# Nanobody design against ribosomal protein L13

The site on bacterial 50S ribosomal protein L13 posed a mixed chemical problem. Arginines and lysines lay close to valines, a tyrosine and a strand with backbone available for hydrogen bonding, so a binder had to accommodate charged, greasy and polar groups on one surface. All structures and binding effects described here were inferred by computation, not observed.

Target sequence: MTEKRTHIVDAGGKRLGRVASQVAYVLLGKDRTDFSKNTVSNVSVVVENVNDLNISEKKRATKIYDRYSGFHGGRKEESLGELIAKKGVSEALKKAVYNMLPANRLRKNRMKNLIIK

Starting nanobody (VHH, 116 residues): QVQLQESGGGLVQPGGSLRLSCAASGDVRSINIMGWYRQSPGKQRELVATINSGGATSHVYSVKGRFTISRENAKNAWYLQMNSLKPEDTGVYYCHALLRSGAESWGQGTQVTVSS

This is the structural model for those sequences.
């Protein structure tokens, strides 16, 4: 398993959640039938045309992200629109993909295979 | 339960085109992601392209610009348009469905041969 597989996802004109689900599918290694839930697959996912994502004004206002600190507690809320204004559409896509990956020890490392252009 | 049947394979010269079809029957509403995989002799079955229920697509880099995956909801059919075919595209092409339950279904495969 020495060769890294590169997959292209075209975000142009597509909805954020639909693009994120396609990205998560490949990051989980499902591009091969012998994928393993217990390892980070040797894949690369390149998302193109991210600034042309179709994100409705309704979704920008109604989608809320929560963050919780472990032991410290505390909840921070941020709308999708606020996230995009502060950090850009690329970060919105990263967060959507992150939330679609299994919440386990591999998730952070799987995210390292995502490249947004 | 979903059943898949591929068609449209054949022998074609380099630079030629083929359109593969995948007909689905059974509980087609449960399909989350449809994909085309291919398997060359002696190699692993590999993903070529996907399309989800919302129409978002992906392709492996080697087919970018040459292959297009699409769907026709009225016929419960999915297609892979393959243009500018190369000998390296030779293999058995499989239609694959990932259901919302997590279950998977595979077609029986259709042979694509690109040769002079």
């Amino acid at each position: 398993m020495t060769e890294k597989r590169t997959h292209i996802v075209d975000a142009g004109g597509k909805r954020l959640g639909r693009v994120a689900s396609q990205v998560a599918y490949v990051l989980l290694g499902k591009d091969r039938t012998d994928f393993s839930k217990n390892t980070v697959s040797n894949v690369s996912v390149v998302v193109e045309n991210v600034n042309d994502l179709n994100i409705s004004e309704k979704k920008r206002a109604t989608k809320i992200y929560d963050r919780y600190s472990g032991f410290h507690g505390g909840r921070k809320e941020e709308s999708l629109g606020e996230l995009i204004a502060k950090k850009g559409v690329s970060e919105a896509l990263k967060k959507a993909v992150y939330n679609m990956l299994p919440a386990n020890r591999l998730r952070k490392n799987r995210m390292k295979n995502l490249i947004i252009k | 339960q979903v059943q898949l049947q591929e068609s449209g394979g054949g022998l074609v010269q380099p630079g030629g085109s083929l359109r593969l079809s995948c007909a689905a029957s059974g509980d087609v509403r449960s399909i989350n992601i449809m994909g085309w995989y291919r398997q060359s002799p002696g190699k692993q079955r590999e993903l070529v392209a996907t399309i989800n229920s919302g129409g978002a697509t992906s392709h492996v880099y080697s087919v970018k610009g040459r292959f297009t995956i699409s769907r026709e909801n009225a016929k419960n059919a999915w297609y892979l348009q393959m243009n500018s075919l190369k000998p390296e595209d030779t293999g058995v092409y499989y239609c694959h469905a990932l259901l919302r339950s997590g279950a998977e279904s595979w077609g029986q495969g259709t042979q694509v041969t690109v040769s002079s």

Numbering runs sequentially along each chain, without an antibody scheme. Every replacement was in the binder, and each mutant was compared with the parent sequence, meaning the best design up to that point.

## 1. S58I

Carrying S58I, the binder was predicted to be greatly impaired in binding relative to the starting sequence. This CDR2 serine had only grazed target I8, V9 and Q22, and the mutant gave no reliable bound structure. A larger, branched side chain may not have fitted beside the target strand. Serine stayed.

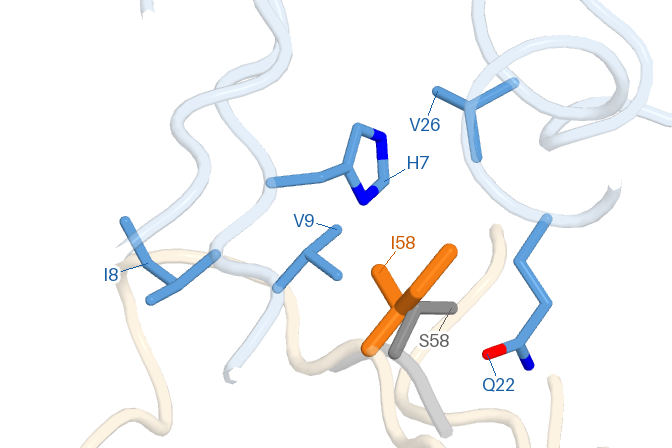
S58I near target H7, I8, V9, Q22 and V26, with the old side chain gray, the new one orange and target residues blue. These views use one predicted model apiece and draw its polar contacts as dashes; the description keeps to bonds found in a majority of the models.

## 2. I51T

The I51T replacement improved predicted affinity for the target. Both residues at this CDR2 position made only marginal contact with target Q22, but binder N52 gained packing against target R18, and binder A56 against target V19. The smaller, more polar threonine may have acted indirectly by letting the loop settle. This mutant became the parent sequence.

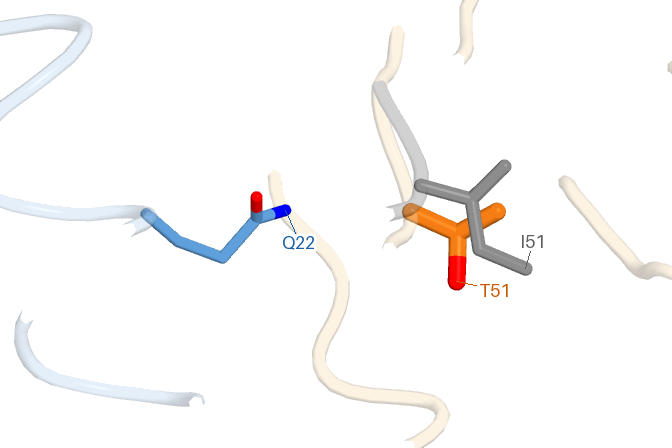
I51T beside target Q22.

## 3. A56L

After A56L, the binder was expected to hold the target more tightly than the parent sequence did. The CDR2 alanine had packed against target K14, R18 and V19. Leucine packed against K14, V19 and Q22, keeping the backbone hydrogen bond to Q22, and plausibly filled more of the space between the valine and the carbon stretches of its polar neighbors.

Framework contacts also changed: binder E46 gained a salt bridge to target R5, while binder Y37 lost its hydrogen bond to the target K30 backbone. A56L was carried forward.

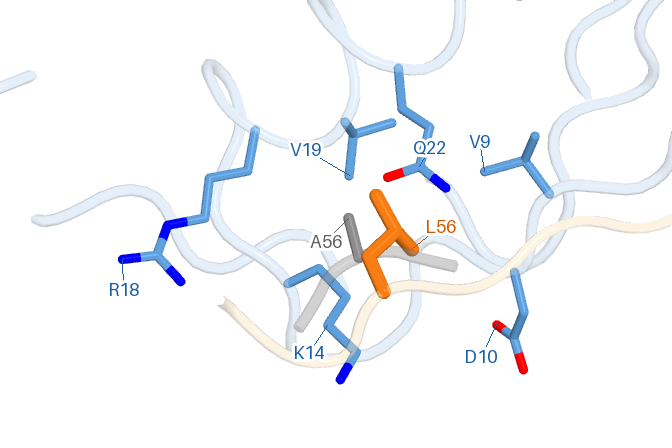
A56L among target V9, D10, K14, R18, V19 and Q22.

## 4. L56F

Introduced into this binder, L56F was a large setback for predicted binding. Leucine had rested against target K14, V19 and Q22, whereas the phenylalanine mutant could not be docked with confidence. The rigid ring was probably too bulky for this space, and leucine was retained.

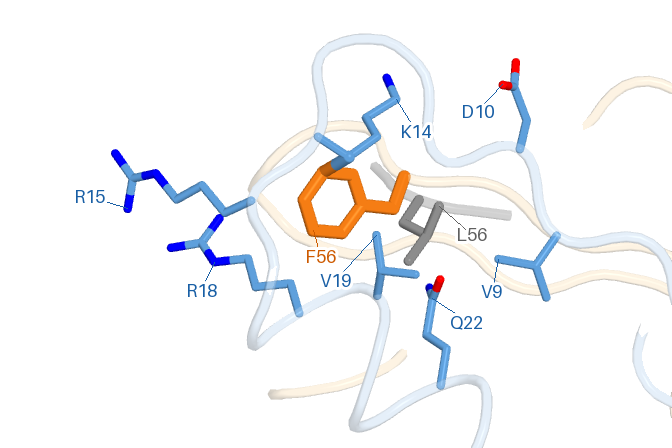
L56F among target V9, D10, K14, R15, R18, V19 and Q22.

## 5. S53T

With S53T, the modelled interaction was essentially undisturbed. The CDR2 serine had just brushed target R18, and threonine formed a hydrogen bond to it. That bond brought no clear benefit, perhaps because water could serve the arginine equally well. The parent sequence stood.

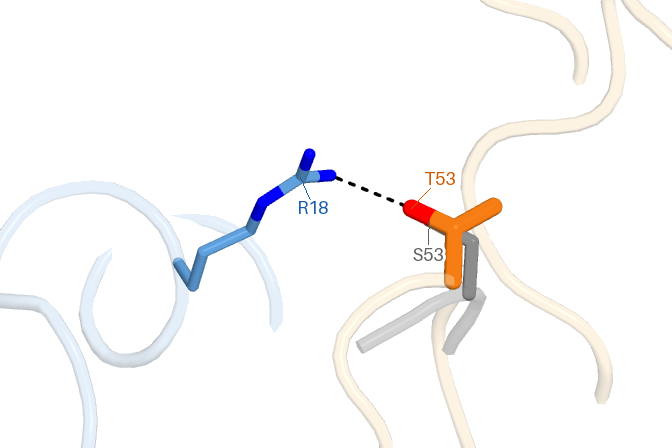
S53T beside target R18.

## 6. A103G

When assessed for binding, the A103G mutant was predicted to bind about as strongly as the parent sequence. Neither residue at this CDR3 position made lasting contact with the target, so the methyl group appeared dispensable. Binder H96 picked up packing against target R32, but the replacement was not kept.

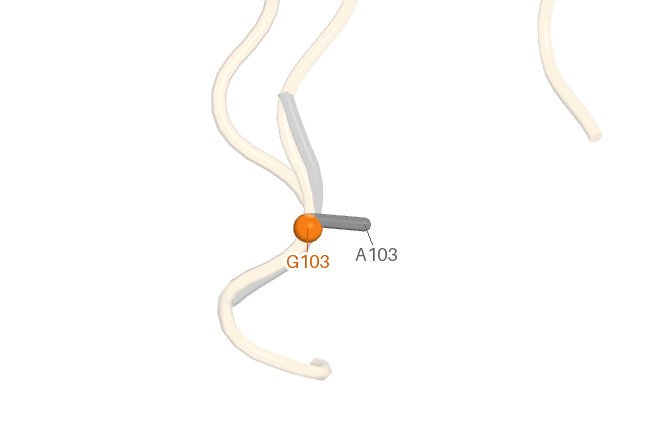
A103G, with no target residue close enough to be drawn.

## 7. S53I

Carrying S53I, the binder was about unchanged in predicted binding. Isoleucine, like serine, only skimmed target R18. Elsewhere, binder L47 gained packing on target D31 and binder E104 lost its salt bridge to target R32. Together with S53T, this suggested that position 53 accepted polar and nonpolar side chains alike. Serine remained.

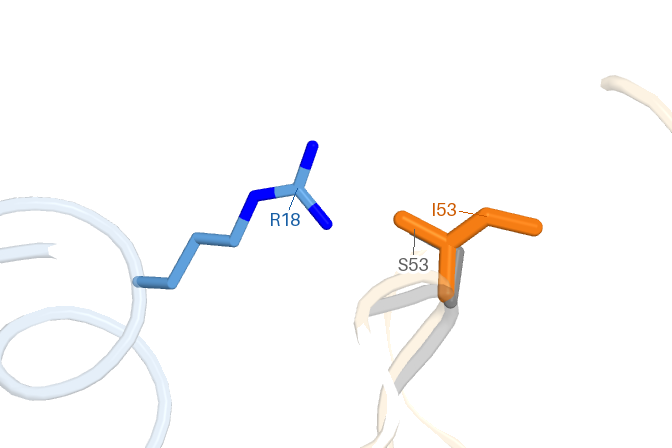
S53I beside target R18.

## 8. E104D

E104D left computed affinity much as it was. The CDR3 glutamate had formed salt bridges with target K30 and R32, while the shorter aspartate scarcely reached R32. These ion pairs apparently contributed little, as can happen with flexible, water-exposed side chains. The parent sequence kept its glutamate.

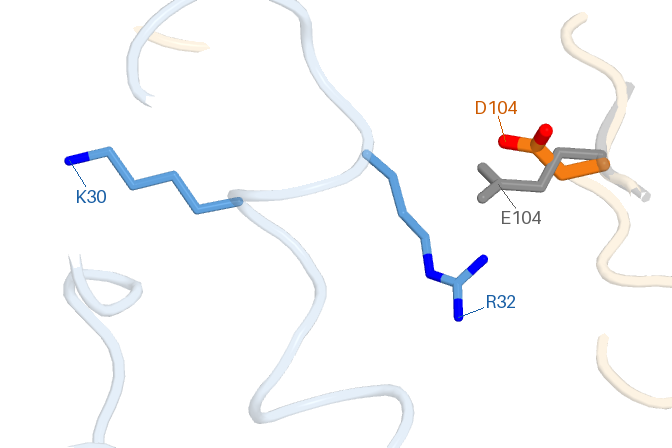
E104D near target K30 and R32.

## 9. H96Y

After H96Y, the binder was predicted to hold the target far more loosely than the parent sequence did. The CDR3 histidine had both hydrogen-bonded to target Y25 and packed against it, but tyrosine kept only the hydrogen bond. Binder Q44 gained packing on target R32 and D34, while the salt bridge from binder E46 to target R5 disappeared. The longer aromatic side chain may have disturbed how the framework sat. Histidine was retained.

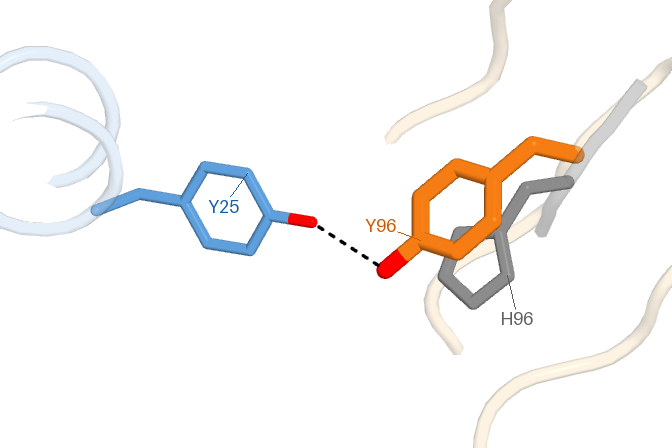
H96Y beside target Y25, with the old binder laid onto the new pose.

## 10. N52D

In this binder, N52D was an improvement for predicted binding. The CDR2 asparagine had hydrogen-bonded to target Q22, whereas aspartate formed a salt bridge with target R18. A negative charge in nearly the same shape likely suited this basic patch.

Binder I33 and L56 also gained packing on target S21 and R18, respectively. At target H7, binder S58 gained a hydrogen bond, while binder L47 lost one and binder V60 lost its packing. N52D joined I51T + A56L in the parent sequence.

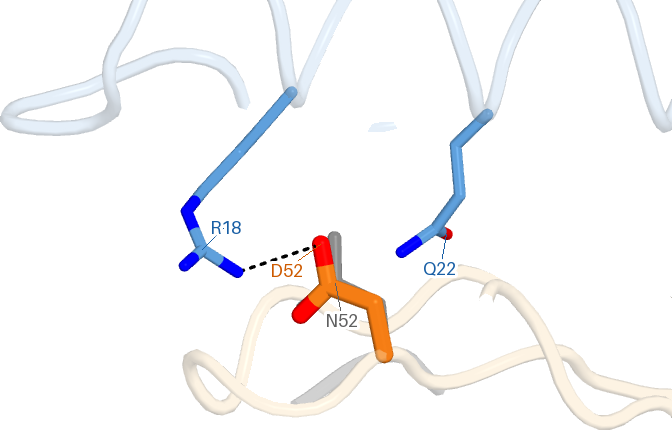
N52D near target R18 and Q22.

## 11. D52T

Due to D52T, the modelled interaction was undermined. Threonine packed against target Q22 but gave up the salt bridge to target R18, and binder S53 lost its hydrogen bond to that arginine. Both neutral residues examined here fell short of aspartate, which pointed to charge as the useful feature. Aspartate stayed.

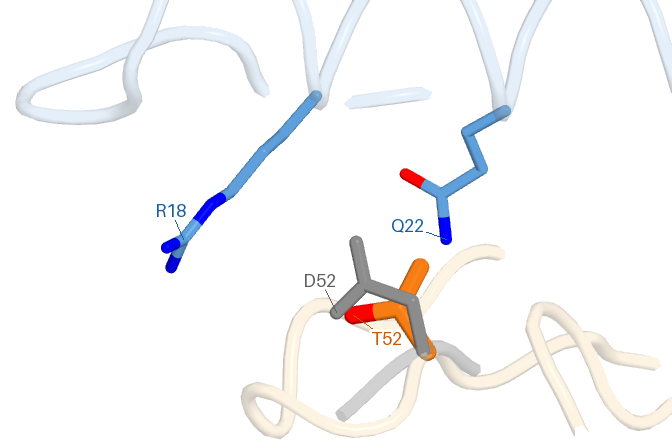
D52T near target R18 and Q22.

## 12. I33L

The I33L mutant was computed to bind about as strongly as the parent sequence. The CDR1 isoleucine had packed against target S21, Q22 and Y25, and leucine reached only Q22. Binder Y37 traded packing on target Y25 for a hydrogen bond to the target K30 backbone, binder Q44 gained packing, and binder E46 lost its salt bridge. These changes may have offset one another, and the replacement was not adopted.

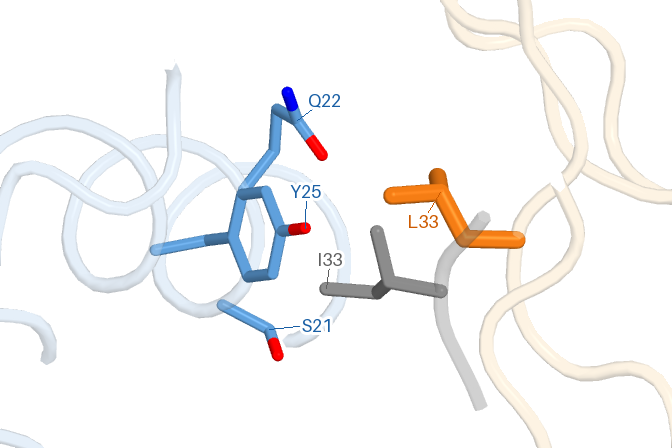
I33L beside target S21, Q22 and Y25.

## 13. H96K

Carrying H96K, the binder was severely impaired in predicted binding. Lysine preserved the hydrogen bond to target Y25 but not histidine's packing on target Y25 and R32. The binder shifted, and its I33 and Y37 also lost their packing on Y25. As with H96Y, the hydrogen bond alone seemed insufficient without the compact ring, and a positive charge near R32 may have added to the cost. Histidine stayed.

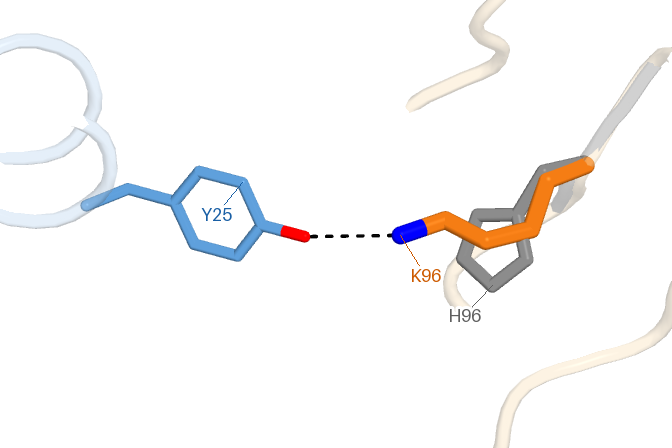
H96K beside target Y25, with the old binder laid onto the new pose.

## 14. L56R

L56R greatly weakened predicted affinity. Leucine had been packed against target K14, R18, V19 and Q22, and no credible complex emerged with arginine. Like phenylalanine, it may have been too large, and it would also have brought positive charge next to K14 and R18. The parent sequence was unchanged.

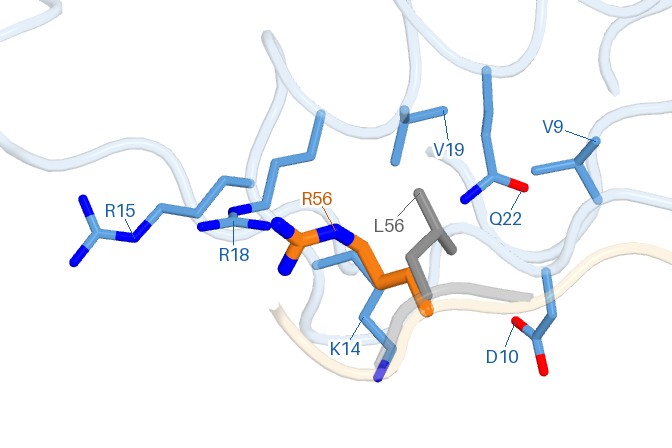
L56R among target V9, D10, K14, R15, R18, V19 and Q22, with the mutant laid onto the earlier design's pose.

## 15. M34W

After M34W, the binder was expected to hold the target more loosely than the parent sequence did. The CDR1 methionine had lightly touched target Y25, and tryptophan made no persistent contact. Binder I33, Y37 and E104 lost packing on target S21, Y25 and R32, respectively. Position 34 usually faces a nanobody's core, so the large ring may have displaced its neighbors from within. Methionine was kept.

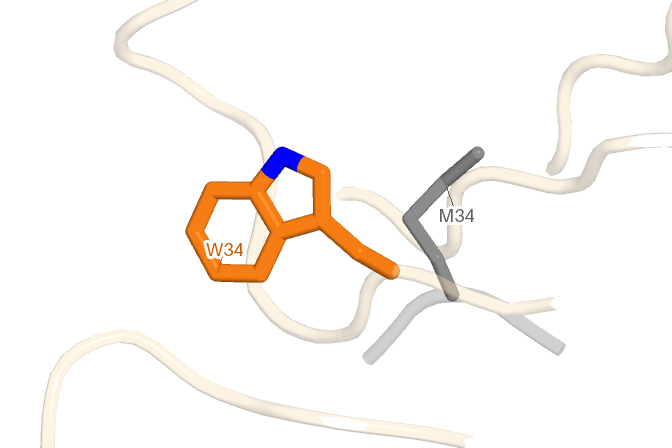
M34W, with no target residue close enough to be drawn.

## 16. H59I

H59I was a roughly neutral change for predicted binding. The CDR2 histidine had packed on target I8 and used its backbone to hydrogen-bond with target H7 and I8. Isoleucine kept only the backbone pairing with I8, which does not require a particular side chain. Nearby losses, including the hydrogen bond from binder S58 to target H7, may have been balanced by gains such as binder L47 and V60 contacting H7. The replacement was not carried forward.

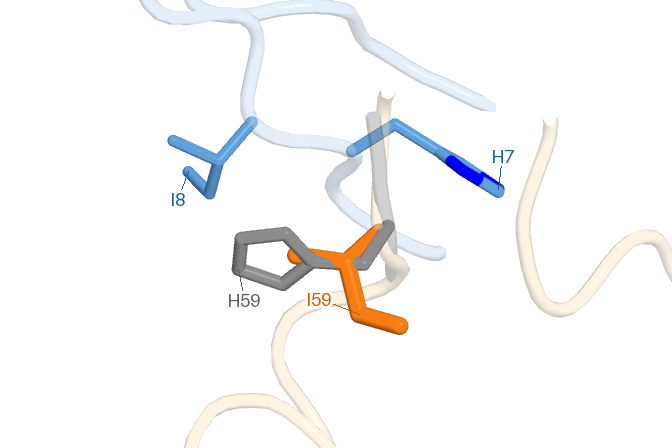
H59I beside target H7 and I8.

## 17. G35V

With G35V, the computed interaction was undermined. The CDR1 glycine had made only glancing contact with target Y25, and valine packed directly on it. However, binder Y37 and T50 lost their packing on that tyrosine, and binder I33 lost target S21. Glycine had probably left room for the surrounding residues to close around the ring, and it was retained.

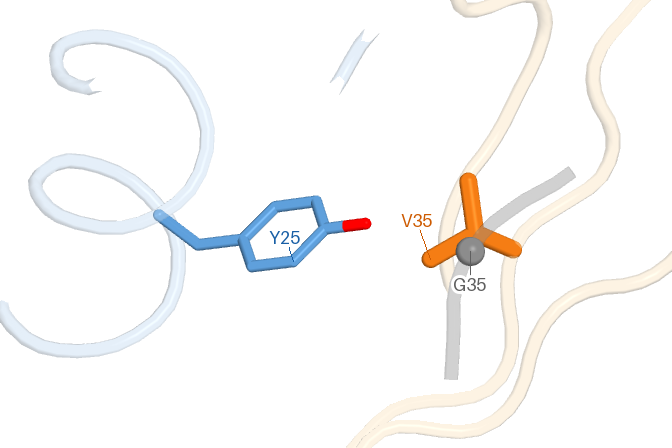
G35V beside target Y25.

## Final design and what the target wants

The best design carried I51T + N52D + A56L. It was predicted to bind far better than the starting sequence, with moderate confidence in the modelled interface.

Final sequence: QVQLQESGGGLVQPGGSLRLSCAASGDVRSINIMGWYRQSPGKQRELVATTDSGGLTSHVYSVKGRFTISRENAKNAWYLQMNSLKPEDTGVYYCHALLRSGAESWGQGTQVTVSS

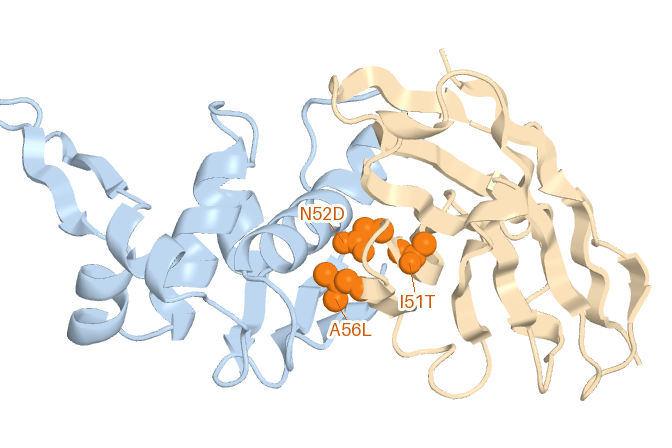
The final complex, with the target pale blue, the binder pale orange and side chains that differ from the start shown as orange spheres.

In CDR2, the predictions favored aspartate at binder position 52 to pair with target R18, and a medium-sized aliphatic residue, leucine, at 56 against target K14, R18, V19 and Q22. Threonine was preferred to isoleucine at 51, probably for indirect reasons. Beside the target strand they favored a small serine at 58, while the backbones of binder H59 and Y61 paired with target I8 and T6.

Target Y25 formed the other center of the modelled interface, surrounded by binder I33, Y37, L47, T50, H96 and L98. Here the predictions favored histidine at 96, able both to pack and to hydrogen-bond, and glycine at 35. Binder positions 33, 53, 59, 103 and 104 tolerated the replacements tried without a clear gain.

The predictions argued against extra bulk at binder positions 34, 35 and 58, phenylalanine or arginine at 56, tyrosine or lysine at 96, and removing the negative charge at 52.